The binding site on O-acetyl-ADP-ribose deacetylase poses a mixed chemical problem. Its helices display both positive and negative side chains, while its loops offer exposed backbone, polar groups and hydrophobic surface. A 70-residue minibinder faces all of this with two helices. Every structure and binding effect described here is computed, and none is measured.

The target sequence is MERKINNTLITLIEGDITEIAADAIVNAANAALQLGAGVAGAIRRKGGSGIQDECDRIGGTYVGGAVITSGGNLKAKYVIHAVGPRMGEGDEDMKLESATINSLKLADEHKLKSIAFPAISTGIFGYPLPRCAKIMLGAAKKYLDGETSIQNVIFCLYGQSAYQEFKNALNDIF

The starting binder is MTREERERRRHALAELDDWAEFVGERGAKVKNPEERARIARHILRNFVAEALYSGIPAAEAEAIFNKYQN

Each step makes one mutation in the best design so far and is judged against that design.

Suppose someone claims that Tyr53Leu, in the binder's second helix, makes a better binder. Do you agree? You should, as it is predicted to bind far better. The tyrosine rests on the target's Gly123 and Ile124, whereas leucine lies against Arg86, Ile124 and Phe125. A branched aliphatic side chain seems to fit these loops better than a flat ring. Leu53 is carried forward.

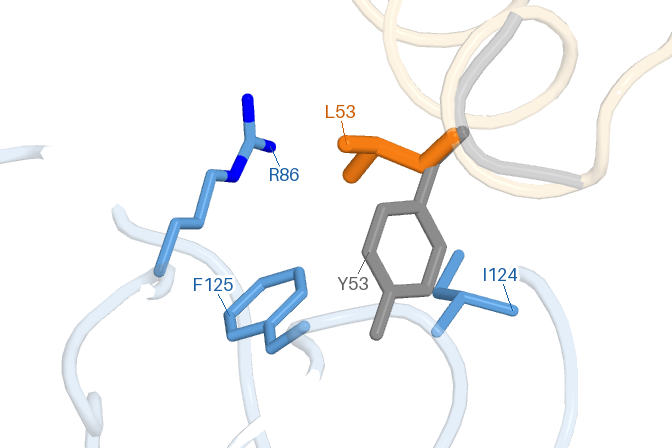
Tyr53Leu beside target Arg86, Ile124 and Phe125, with the old binder laid onto the new pose, the old side chain gray, the new one orange and target residues blue. Only one of the repeated predictions is pictured each time, with dashes for its possible hydrogen bonds; a bond that most other predictions lack is treated as absent in the text.

What is your call on Glu50Trp, one turn away: keep, cut or indifferent? Cut, because predicted binding worsens sharply. Glutamate hydrogen-bonds to the target's Asn30 and touches Ile124. Tryptophan meets Ala37 and Ile124 but loses that bond, and the binder's Leu53 parts from target Arg86 and Phe125. New contacts by binder residues Trp19, Ile43 and Asn46 apparently cannot compensate.

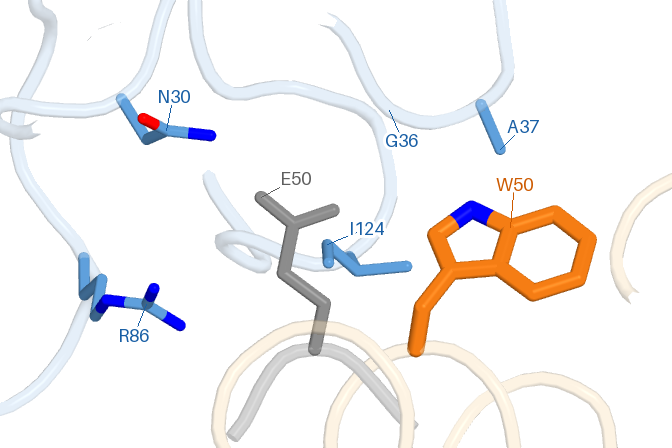
Glu50Trp with target Asn30, Ala37, Arg86 and Ile124.

Could Phe22Trp, in the binder's first helix, weaken the interaction? Yes, it is expected to. Both rings lie against the target's Arg44, Ser49 and Gln52, and the binder's Asn46 even gains contact with target Gln34, so the contacts do not explain the decline. Phe22 stays.

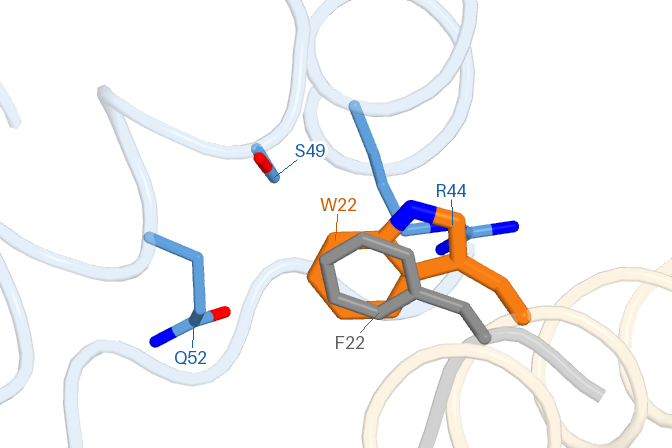
Phe22Trp with target Arg44, Ser49 and Gln52.

With Glu15His, in the first helix, does the binder become less sticky toward the target? Yes, far less, by prediction. Glutamate touches the target's Ala37, hydrogen-bonds to the Gly38 backbone and forms a salt bridge with Arg45. Histidine lacks the negative charge, which may account for the loss, but this variant cannot be placed reliably on the target. Glu15 is retained.

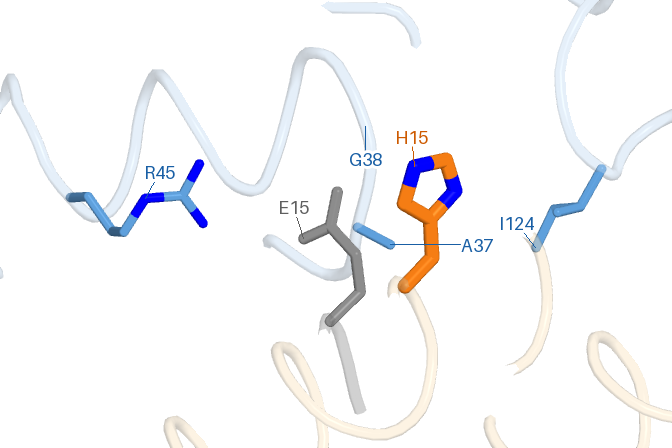
Glu15His with target Ala37, Gly38 and Arg45.

Does Trp19Ser, in the first helix, favor binding or disfavor it? It strongly disfavors modelled binding and is dropped. Tryptophan covers the target's Gly36 and Arg44, while the serine variant has no dependable pose. Glycine leaves the backbone open to a broad ring, and a small polar side chain probably cannot cover that surface.

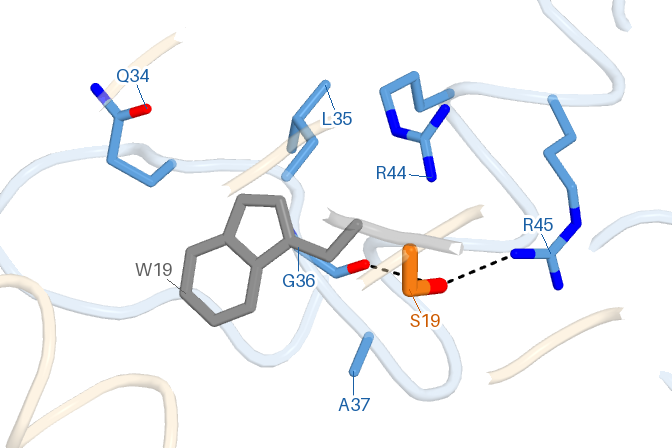
Trp19Ser with target Gly36, Ala37 and Arg44.

Does Arg26Ala, farther along the first helix, weaken the interaction? Yes, the computed interaction is much weaker. Arginine leans on the target's Gln52 and forms salt bridges with Asp53 and Asp56. The alanine variant's placement is uncertain, but a methyl group presumably has too little to offer this acidic patch. Arg26 remains.

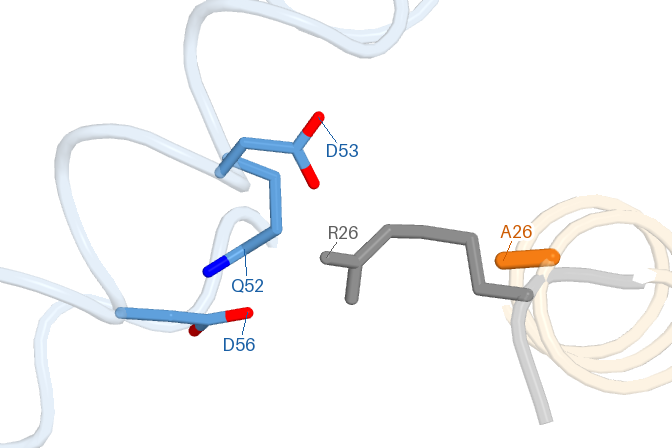
Arg26Ala with target Gln52, Asp53 and Asp56.

Would you agree that Glu50Leu, in the second helix, improves on the best design so far? The prediction disagrees: it binds far worse and is set aside. No trustworthy pose emerges, so the new contacts are unknown. Leucine could in principle suit the target's Ile124, but it cannot replace glutamate's hydrogen bond to Asn30, a plausible cause of the loss.

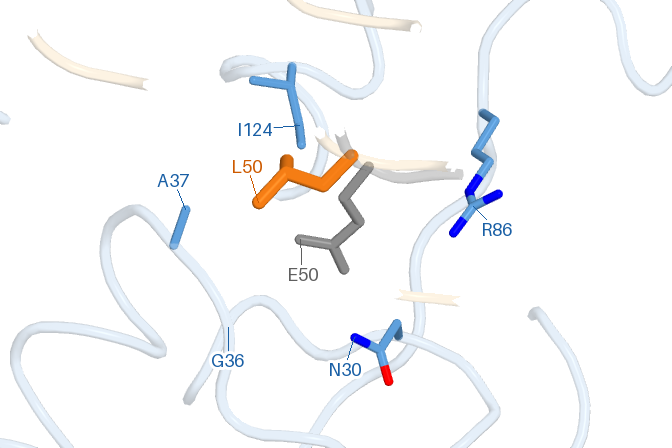
Glu50Leu, laid onto the earlier design's pose, with target Asn30, Ala37 and Ile124.

Should Glu15Asp, in the first helix, be kept, cut or treated with indifference? Cut it, since modelled binding worsens. Aspartate preserves the contact with target Ala37, the hydrogen bond to the Gly38 backbone and the salt bridge with Arg45. The contacts alone give no reason, though the shorter side chain may make them with poorer geometry.

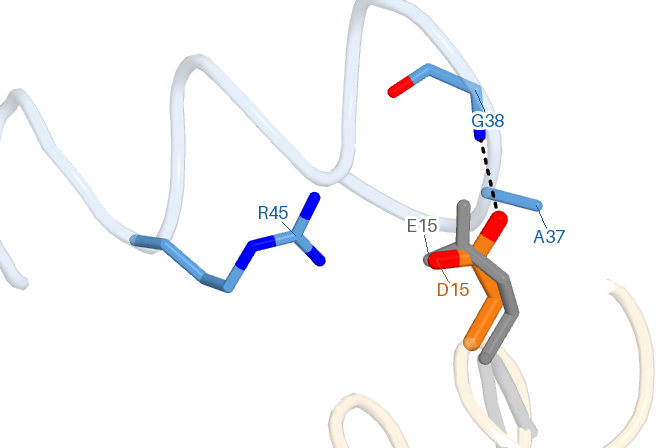
Glu15Asp with target Ala37, Gly38 and Arg45.

Could Ser54Met, in the second helix, weaken the interaction? That is unlikely, as it is predicted to strengthen it. Serine only grazes the target's Ile124, while methionine settles against it. A longer, flexible, nonpolar side chain probably buries more of this hydrophobic residue. Met54 joins Leu53 in the best design so far.

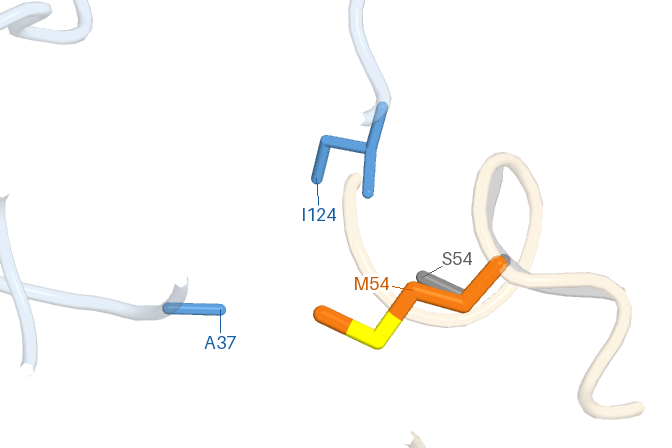
Ser54Met with target Ala37 and Ile124.

Does Asp18Lys, in the first helix, make the binder less sticky? Yes, it is predicted to, so Asp18 stays. Aspartate forms salt bridges with the target's Arg44 and Arg45. Lysine instead puts a positive charge near Arg45, and the binder's Glu15 loses its hydrogen bond to the target's Gly38 backbone. Trading attraction for repulsion is the likely cost.

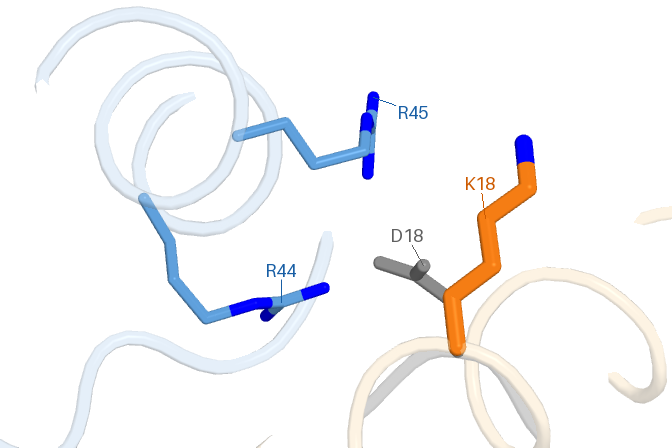
Asp18Lys with target Arg44 and Arg45.

Is binding favored or disfavored by Leu53Phe, in the second helix? It is disfavored in the prediction, and Leu53 is kept. Phenylalanine holds on to the target's Arg86 and Ile124 but loses Phe125, although the binder's Met54 picks up target Ala37. Tyrosine also misses Phe125, which suggests that leucine's shape matters beyond its hydrophobicity.

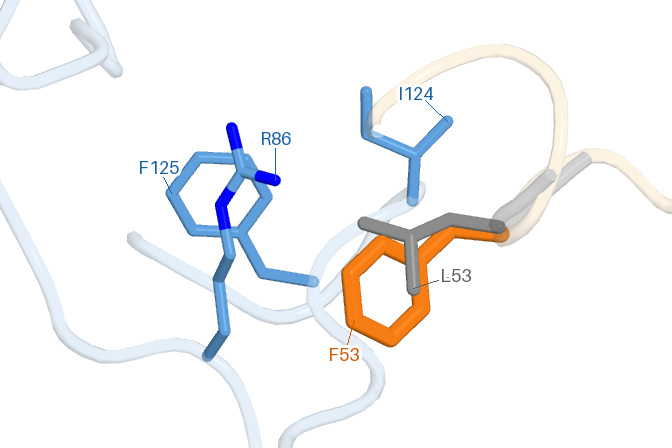
Leu53Phe with target Arg86, Ile124 and Phe125.

Does Asn46Val, in the second helix, loosen the binder's hold? No, the computed interaction tightens. Asparagine merely brushes the target's Asn30, Gln34 and Arg86, whereas valine nestles against Ala32 and Gln34. Its compact hydrocarbon seems to suit the alanine methyl and the nonpolar stem of the glutamine. Val46 is carried forward with Leu53 and Met54.

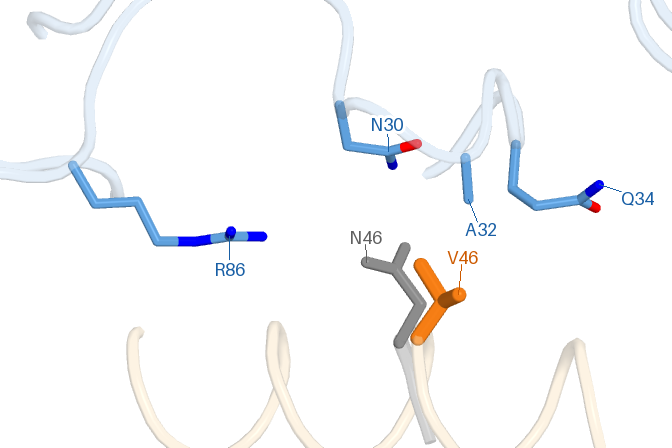
Asn46Val with target Asn30, Ala32, Gln34 and Arg86.

Someone claims that Glu15Phe, in the first helix, gives a better binder. Do you agree? You should not, as it is predicted to bind far worse. Phenylalanine gives up glutamate's interactions with target Ala37, Gly38 and Arg45 and only skims Arg44 and Arg45. A new hydrogen bond from the binder's Trp19 to the target's Leu35 backbone seems a poor exchange. Glu15 stays.

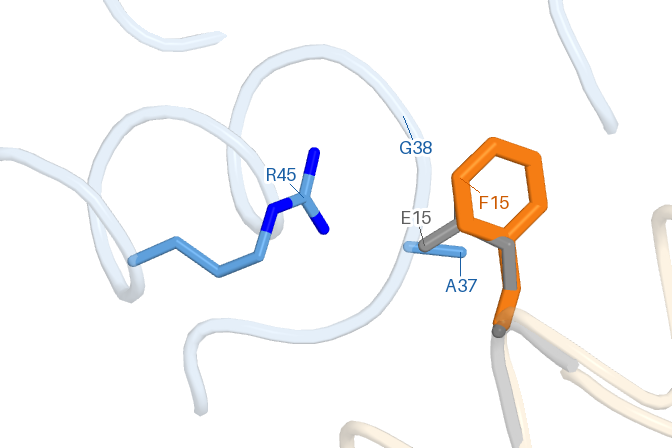
Glu15Phe with target Ala37, Gly38 and Arg45.

How would you call Val46Arg, in the second helix: keep, cut or indifferent? Cut, as predicted binding declines. Arginine rests on the target's Asn30 in place of Ala32 and Gln34. The long, charged side chain appears less suited than valine to this stretch of loop.

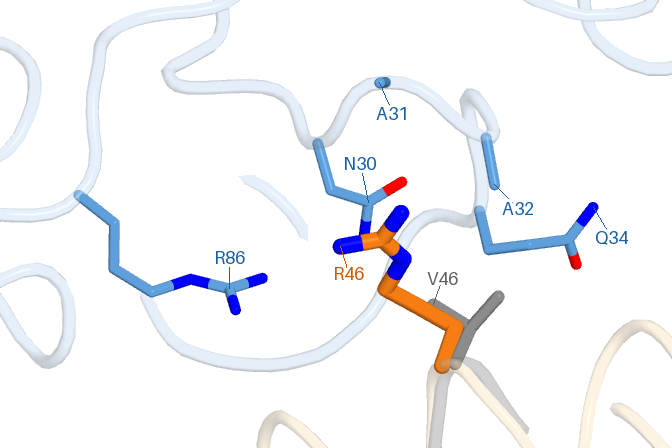
Val46Arg with target Asn30, Ala32 and Gln34.

Might Trp19Leu, in the first helix, weaken the interaction? Yes, a large loss is expected, and Trp19 is retained. Leucine still touches the target's Gly36 and Arg44, and the binder's Glu50 gains a hydrogen bond to the target's Ala37 backbone, so the contacts leave the loss unexplained. Taken with the serine result, it suggests that the breadth of the indole ring matters.

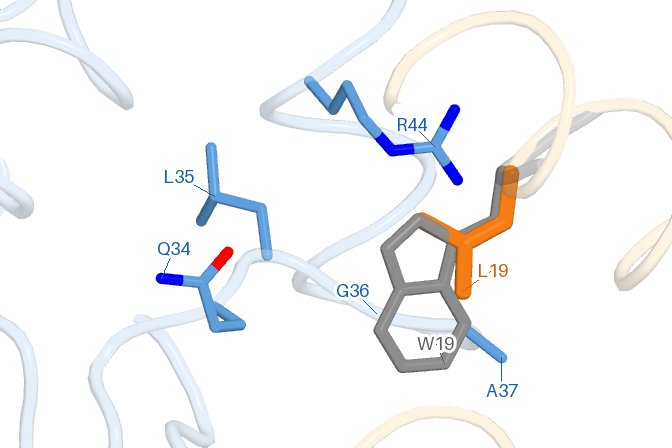
Trp19Leu with target Gly36, Ala37 and Arg44.

With Glu50Lys, in the second helix, does the binder stick less well? Yes, the modelled variant is much less sticky and is discarded. Lysine keeps the contact with target Ile124 but loses the hydrogen bond to Asn30, while the binder's Met54 gains target Ala37. Together with tryptophan and leucine, this points to a need for glutamate's carboxylate.

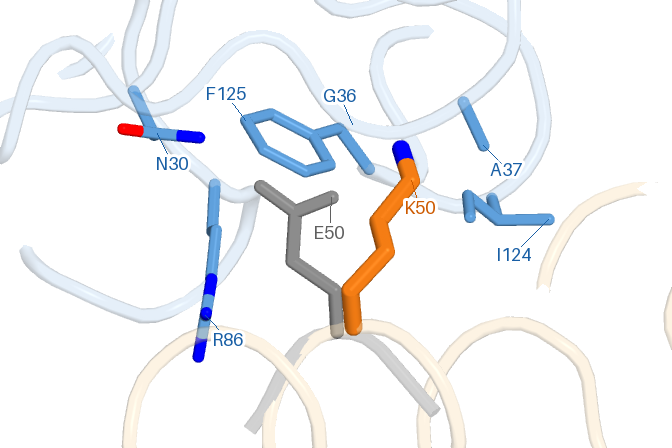
Glu50Lys with target Asn30, Ala37, Arg86 and Ile124.

The best design overall combines Asn46Val, Tyr53Leu and Ser54Met. It is predicted to bind far better than the starting binder, and its interface is modelled with confidence.

Its sequence is MTREERERRRHALAELDDWAEFVGERGAKVKNPEERARIARHILRVFVAEALLMGIPAAEAEAIFNKYQN

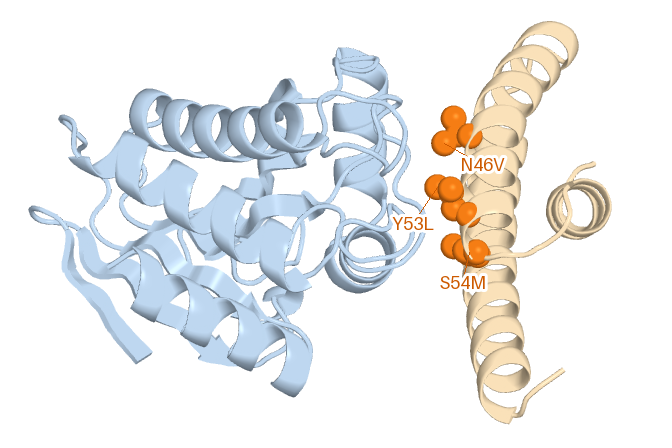
The whole final complex, with the target pale blue, the binder pale orange and the side chains of binder Val46, Leu53 and Met54 as orange spheres.

On the binder's first helix, the predictions favor complementary charges flanking aromatic rings. Glu15 pairs with the target's Arg45 and the Gly38 backbone, Asp18 with the target's Arg44 and Arg45, and Arg26 with the target's Asp53 and Asp56. Between them, position 19 does best with broad tryptophan and position 22 with phenylalanine.

On the second helix, they favor Glu50, hydrogen-bonded to target Asn30, among nonpolar, nonaromatic side chains. Compact Val46 meets target Ala32 and Gln34, branched Leu53 meets target Arg86, Ile124 and Phe125, and flexible Met54 reaches target Ile124. The binder's Ile43 also touches target Gln34 but is untested.

In the binder, the predictions argue against removing or reversing the interface charges, shortening Glu15, shrinking Trp19, enlarging Phe22, putting arginine at position 46 or placing an aromatic ring at position 53.